User: The target is the ATP-binding subunit of an ATP-dependent Clp protease from Gammaproteobacteria, possibly just one domain: MKTVLIIKGLRQKYEAHHDVRYTNKAIQAAVDLSVKYITDRHLPDKAIDVIDEAGAKTRLIAPSKRKKTINVSDIESVVAKIARIPEKNGF

The starting design is an 87-residue minibinder: MSEREKLREEVLRLIKELEEALAELKRKNKGRESDPKIKKIDLRRAAIAMFLDAVNERIEEYSDEQLERLISMFREWLEQIRELLKQ

This is the structural model for those sequences.
């Protein structure tokens, strides 16, 4: 089974689960900012958390105010939080 | 081959290995998605997949330093995924 099909389907499943969409620029910002600010051997957990927490954050907002598209500024806000947090277990 | 081209090739190689490891993890967990622990793992796999796709799409735009950091990150991810596969 080729992995390319599974990975693309995973994005759609993830967005449906959180009832949000990510702009391509937001995902690219998640990569760039993770590489720049989430460094060293603890990076796997925190870098993944950038995307997870941006999506999950919308569920904490009242439905009438909930945005459905995650943009670059949302990613920047999450990276700022995560870069200050000590090592996080998981994965 | 230039140093940057060598780094790009290593990143692309790791992406392929990660894609294969993620697919294997999905197959191992098939039928168990009702378990909250497995559901959380499945969501994290999706986040990794989006990250890999973004890197692959713009592979030529990264500096040597960025490519080195991606290699380190992907090697750590691969190690963690392979550990999950042993469980």
């Amino acid at each position: 089974m080729k992995t390319v099909l599974i990975i693309k389907g995973l994005r759609q499943k993830y967005e449906a689960h959180h009832d949000v969409r990510y702009t391509n620029k937001a995902i690219q910002a998640a990569v760039d900012l993770s590489v720049k600010y989430i460094t060293d051997r603890h990076l796997p957990d925190k870098a993944i958390d950038v995307i997870d927490e941006a999506g999950a954050k919308t569920r904490l907002i009242a439905p009438s105010k909930r945005k459905k598209t995650i943009n670059v500024s949302d990613i920047e806000s999450v990276v700022a939080k995560i870069a200050r947090i000590p090592e996080k277990n998981g994965f | 081959m230039s140093e940057r081209e060598k780094l790009r090739e290593e990143v692309l190689r790791l992406i392929k290995e990660l894609e294969e490891a993620l697919a294997e993890l999905k197959r191992k967990n098939k039928g168990r998605e009702s378990d909250p622990k497995i559901k959380k793992i499945d969501l994290r796999r999706a986040a990794i997949a989006m990250f890999l796709d973004a890197v692959n799409e713009r592979i030529e735009e990264y500096s040597d330093e960025q490519l080195e950091r991606l290699i380190s990150m992907f090697r750590e991810w691969l190690e963690q995924i392979r550990e999950l596969l042993k469980q």

How does it sit?

Expert: Its second helix supplies the hydrophobic center, with binder A46 and M50 against target Y14, A47 against target I51, and F51 against target V31. Binder R44 pairs with target D49 and D52. The first helix reaches target T3 and I7, while the third covers target V35 and P44. Every structure and binding verdict here comes from computation, not experiment.

User: If we make L43D+F51W+D53T, do we lose affinity?

Expert: Yes, predicted affinity falls sharply. In the starting design, binder L43 rests on target Y14 and H17, F51 on target V31, S34 and I51, and D53 grazes target K8. The variant has no reliable placement, so contacts cannot identify the culprit.

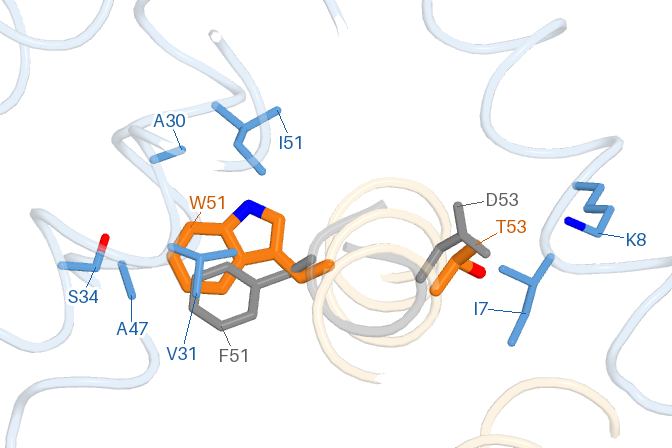
F51W and D53T overlaid on the earlier pose near target K8, V31 and I51, with old side chains gray, new ones orange and target residues blue. The close-ups each come from a single predicted structure, whose polar contacts are dashed; the description keeps to bonds found in a majority of the models.

User: Tell me plainly whether R45L+F51W+E76A helps or harms binding.

Expert: It helps in the prediction, and this becomes the parent sequence, the base for further edits. Binder W51 keeps target V31 and S34 and trades target I51 for A47. Binder L45 stays on target L10, and A76 on target P44. Removing charges beside nonpolar residues may help, as may the larger ring, but no edit is isolated.

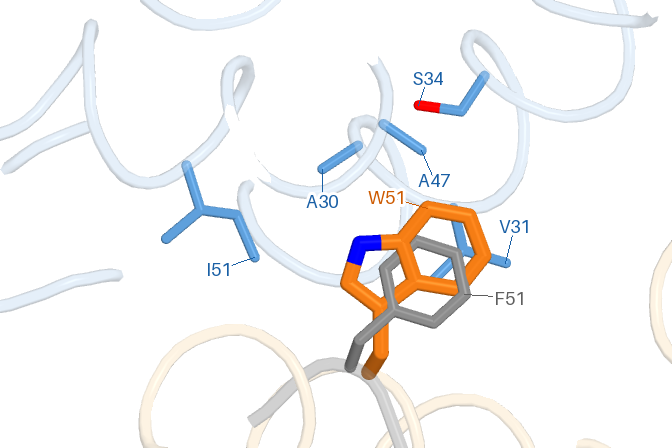
F51W among target V31, S34, A47 and I51.

User: True or false: relative to the parent sequence, Q66D would favor binding.

Expert: False; predicted binding is about the same. Either side chain lies against target V35 from the third helix. Binder R44 regains a salt bridge to target D49 without evident benefit, and the edit is left behind.

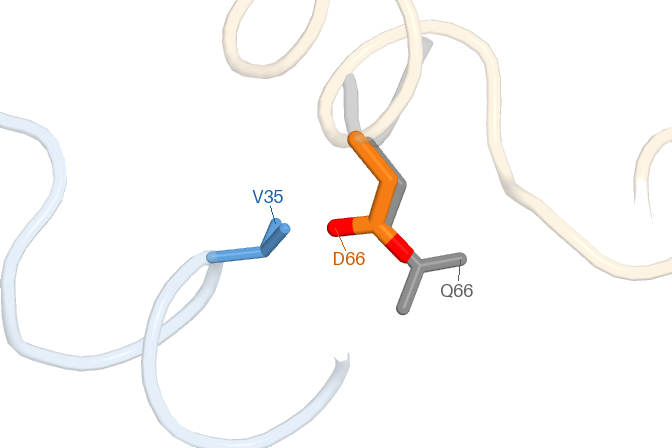
Q66D beside target V35.

User: Before I put E20S+E57S on the order sheet, does it hurt binding?

Expert: No, it is predicted to be essentially neutral. Binder S20 gives up the glutamate's hydrogen bond to target T3, suggesting that bond is dispensable, and position 57 only skims target Q28 either way. The parent sequence stays.

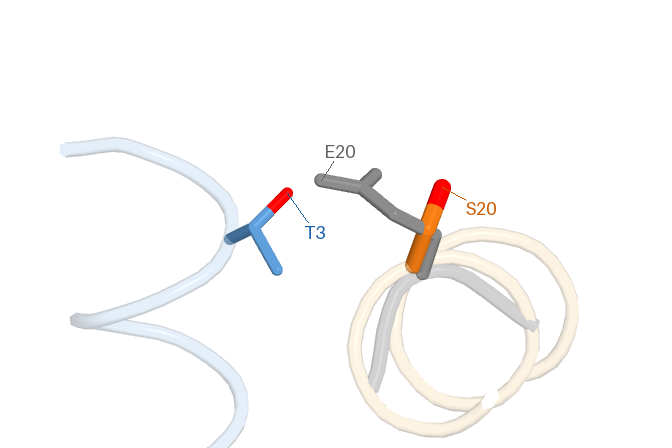
E20S beside target T3.

User: If we make R69W+Q80E, do we lose affinity?

Expert: Yes, modelled affinity drops steeply. Binder W69 lies on target S34, V35 and T39 but lacks arginine's hydrogen bond to the V35 backbone. Binder E80 loses a faint contact with target D45, perhaps through charge repulsion. Binder M50 also leaves target Y14, so the damage may be distributed.

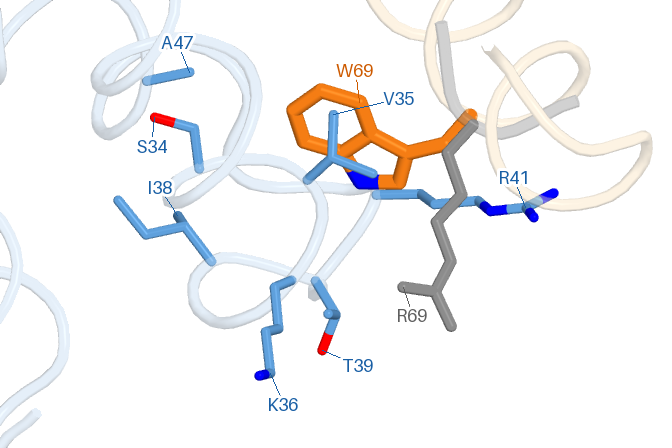
R69W near target S34, V35 and T39.

User: Does E33W+D42S+A47R help or harm binding?

Expert: It harms predicted binding greatly, leaving no dependable pose. In the parent sequence, loop residue E33 and second-helix D42 hardly engage the target, whereas A47 touches target I51. A long, charged arginine on that nonpolar spot is the likeliest problem.

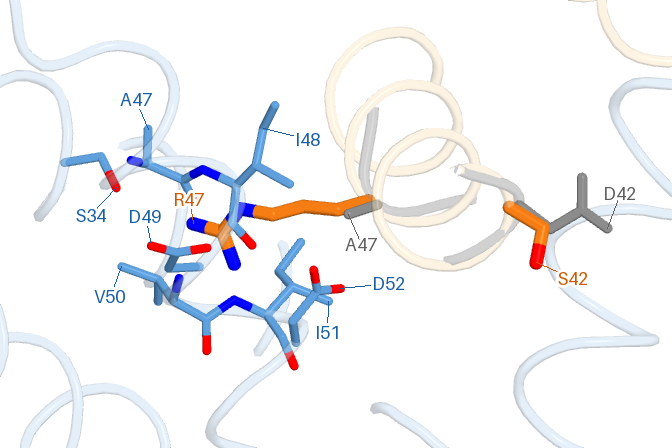
A47R and D42S overlaid on the earlier pose, with target I48, I51 and D52.

User: True or false: A47L would favor binding over the parent sequence.

Expert: True, predicted binding improves, and A47L is carried forward. Alanine reaches only target I51, while leucine spans target Y14, I48, I51 and D52. This lone edit earns the credit, probably by filling a largely hydrophobic space beside the second helix.

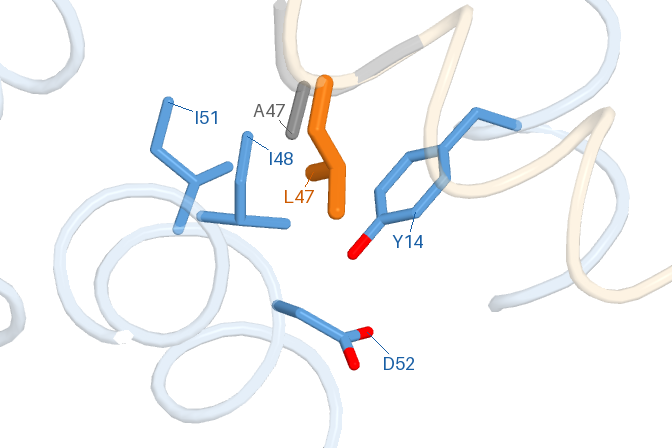
A47L among target Y14, I48, I51 and D52.

User: Before I order E19S+R58T+W77L, does it hurt binding?

Expert: Yes, predicted binding suffers, and the binder shifts. Binder L77 still touches target P44 but loses target I48 and cannot donate tryptophan's hydrogen bond to the P44 backbone. Binder T58 meets target N24 instead of pairing with target D32, and position 19 moves from target I7 to T3. Any of these could contribute.

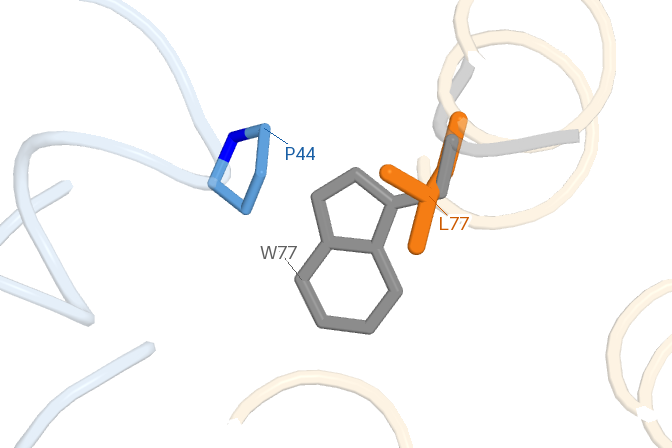
W77L beside target P44, with the old binder overlaid on the new pose.

User: If we make R44L+M50K+R58Q, do we lose affinity?

Expert: Yes, a large loss is predicted, with no settled binding mode. The edits remove the arginines that pair with target D45 and D32. They also put a charge where binder M50 nestles among target R11, Y14, I27 and I51. Both lost salt bridges and a buried lysine are plausible costs.

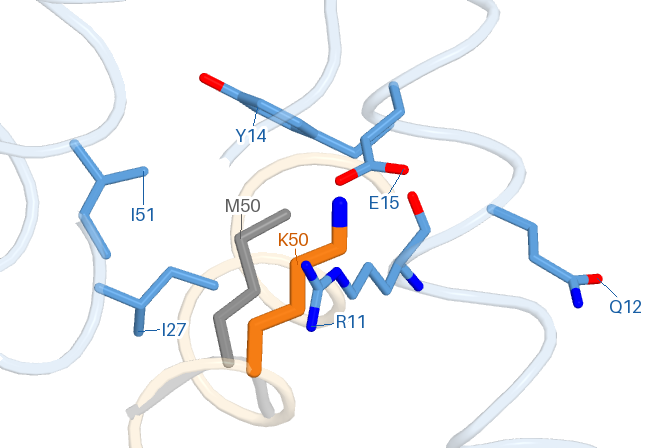
M50K overlaid on the earlier pose among target R11, Y14, I27 and I51.

User: Tell me plainly whether A23N+K26D+R58H helps or harms.

Expert: It harms modelled binding. Binder D26 turns a like-charge encounter with target K13 into a salt bridge, but gives up lysine's contact with target I6 and L10. Binder N23 loses target T3, and H58 hydrogen-bonds to target Q28 without pairing with target D32. The new polar contacts apparently fail to repay those losses.

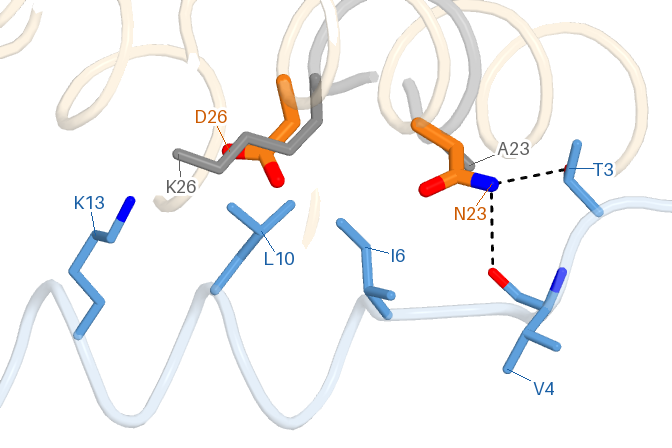
K26D and A23N near target T3, I6, L10 and K13.

User: True or false: relative to the parent sequence, L70R would favor binding.

Expert: False; it is expected to disfavor binding strongly, and no credible complex emerges. Binder L70 sits against target V35 from the third helix. Arginine probably brings too much length and charge to this nonpolar contact.

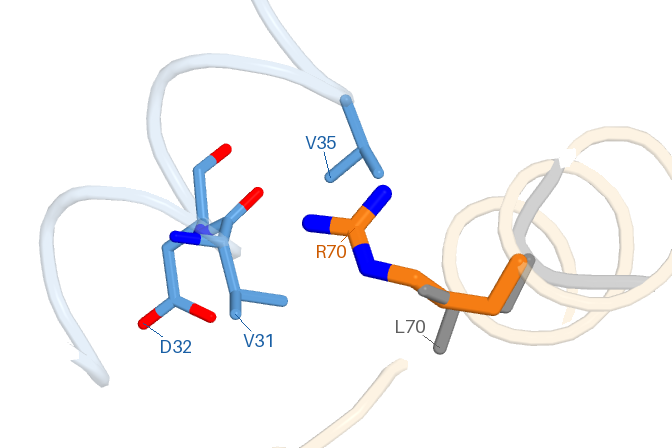
L70R overlaid on the earlier pose near target V31, D32 and V35.

User: Before E20T+R58Q+R69W goes on the order sheet, does it hurt binding?

Expert: Yes, predicted binding suffers badly, and the new contacts are uncertain. In the parent sequence, E20 bonds to target T3, R58 to target D32, and R69 to the backbone of target V35. Since position 20 tolerates serine, the arginine replacements are the stronger suspects.

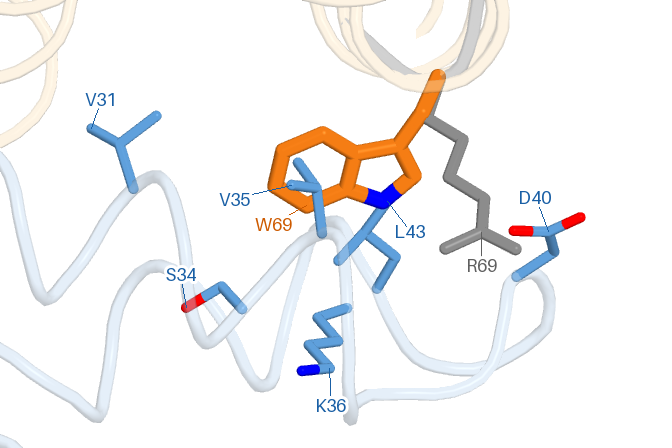
R69W overlaid on the earlier pose near target S34, V35 and K36.

User: If we make R44V+L47A, do we lose affinity?

Expert: Yes, computed affinity falls a long way. Binder V44 loses the salt bridge to target D45 and only brushes the surface. Binder A47 keeps target Y14 and I48 but no longer reaches target I51 or D52. Undoing the favorable leucine likely explains part of the drop.

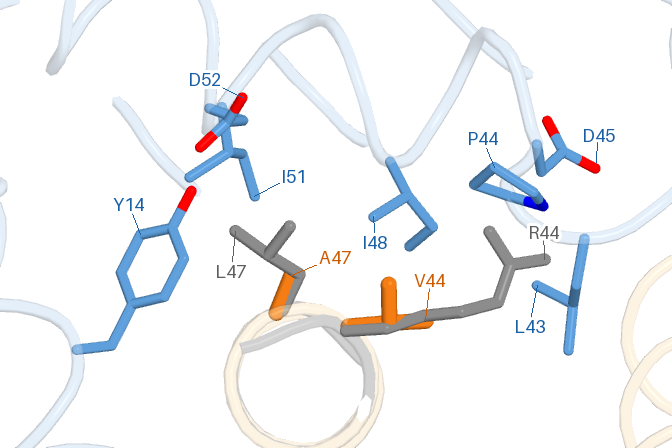
L47A and R44V near target Y14, D45, I48 and I51.

User: Plainly, does E20L+L45F+A54L help or harm?

Expert: It harms predicted binding severely, and the variant cannot be placed with confidence. Binder A54 fits against target I27 and Q28, and L45 against target L10, so larger side chains may crowd these sites. Binder L20 also cannot keep the side-chain bond to target T3. Their separate effects are unknown.

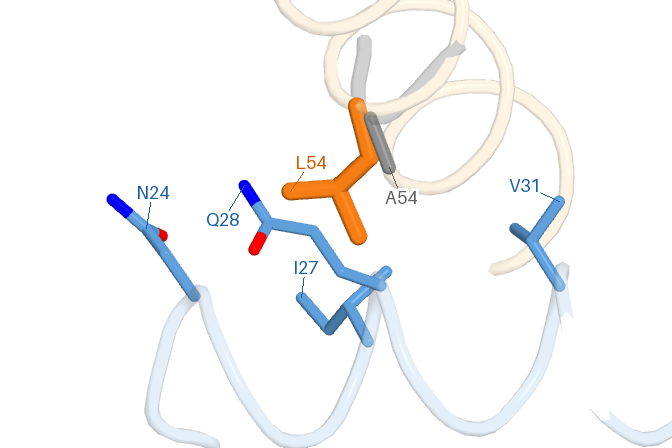
A54L overlaid on the earlier pose near target I27, Q28 and V31.

User: True or false: R27T+L47R+R58Q would favor binding over the parent sequence.

Expert: False; predicted binding is far weaker, with no trustworthy pose. Binder R27 normally hydrogen-bonds to target T3 and the backbone of target M1, and R58 pairs with target D32. Arginine at binder position 47 again puts charge by target I48 and I51, a plausible mismatch, though it is not tested alone.

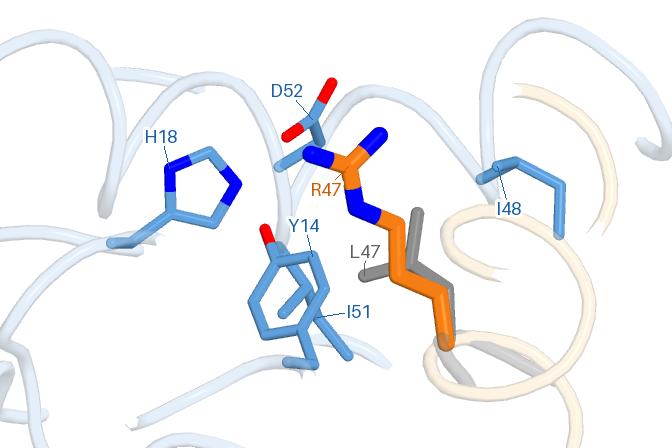
L47R overlaid on the earlier pose among target Y14, I48, I51 and D52.

User: Before I order L43D+M73L, does it hurt binding?

Expert: No, it is actually predicted to help, and both edits join the parent sequence. Binder D43 keeps target Y14 and adds a hydrogen bond to target H18, a suitable partner for a carboxylate. Binder L73 keeps target L43 and trades target A47 for P44. Either edit could drive the gain. Both L43D and F51W from the first variant are thus acceptable here, which points to D53T or the different sequence context for that loss.

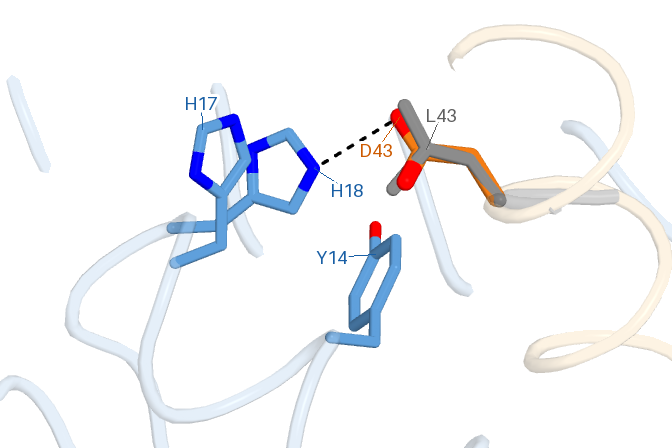
L43D beside target Y14, H17 and H18.

User: If we make D42S+A46S+V55H, do we lose affinity?

Expert: Yes, expected affinity plunges, and the pose is unresolved. Binder D42 is marginal to the interface, but A46 lies on target L10 and Y14, and V55 on target V31. Serine and histidine may be too polar for those contacts, and histidine too bulky.

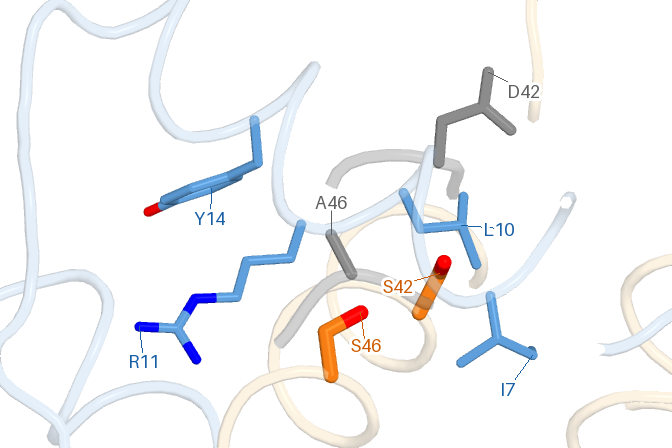
A46S and D42S overlaid on the earlier pose near target L10 and Y14.

User: Tell me plainly whether E19M+E20D+E33V helps or harms.

Expert: It harms computed binding. Binder M19 touches target T3 as well as I7, the shorter D20 loses its bond to target T3, and position 33 stays off the interface. That bond seemed dispensable earlier, so indirect losses may matter more: binder R27 releases the backbone of target M1, and L45 leaves target L10.

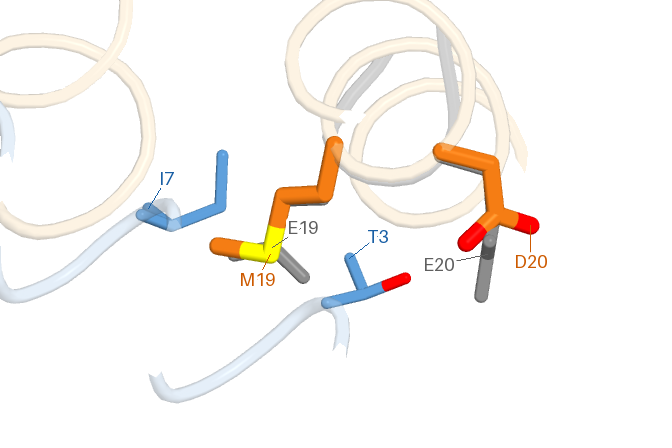
E19M and E20D beside target T3 and I7.

User: True or false: relative to the parent sequence, Q66E+L73M would favor binding.

Expert: False; it strongly disfavors binding in the prediction, with no convincing placement. Binder Q66 lies on target V35, and L73 on target L43 and P44. Those contacts don't explain so large a loss, since aspartate at 66 is neutral earlier and M73 occurs in previous parent sequences.

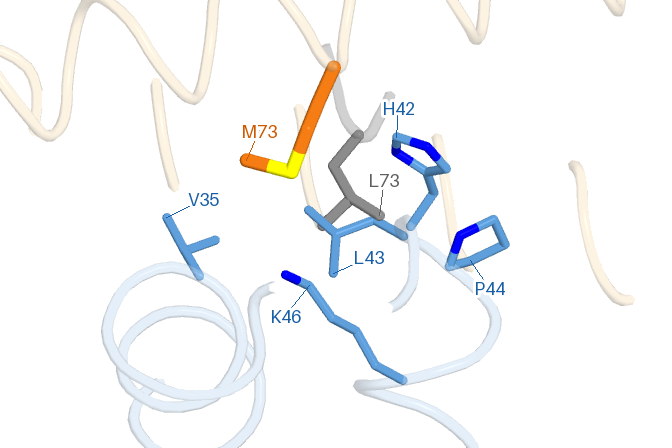
L73M near target L43 and P44.

User: Which design comes out best overall?

Expert: The one carrying L43D+R45L+A47L+F51W+M73L+E76A: MSEREKLREEVLRLIKELEEALAELKRKNKGRESDPKIKKIDDRLALIAMWLDAVNERIEEYSDEQLERLISLFRAWLEQIRELLKQ

It is predicted to bind far better than the starting design, and its interface is modelled with confidence.

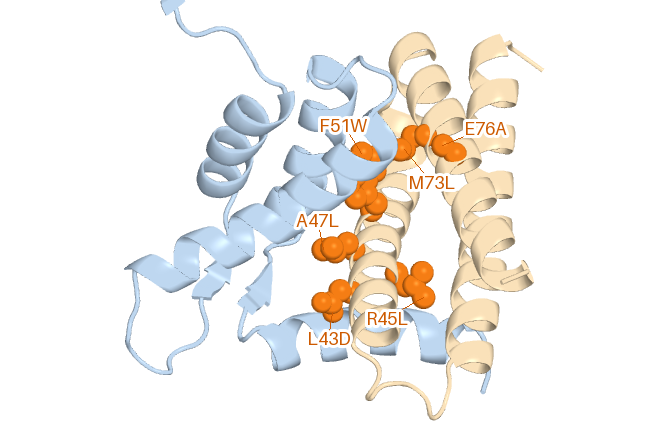
The whole final complex, with the target pale blue, the binder pale orange and side chains that differ from the start as orange spheres.

User: What does this target want from a binder?

Expert: The predictions favor a closely fitted hydrophobic second helix. The clearest preference is leucine at binder position 47, against target Y14, I48 and I51. Binder L45, M50, W51 and V55 extend that face, with small alanines at 46 and 54. On the third helix, L70 covers target V35, while L73 and A76 meet target P44.

Around that center, the favored design keeps polar partners: binder D43 for target H18, R44 for target D45, R58 for target D32, and R69 and W77 as donors to the target backbone at V35 and P44. Most of these preferences rest on combined edits, so they are less certain. Binder positions 20 and 57 appear to tolerate serine.

The predictions argue against arginine at binder position 70 and, less directly, against positive charge at 47 or 50, extra bulk at 54, polar groups at 46 or 55, and giving up the surrounding salt bridges and backbone hydrogen bonds.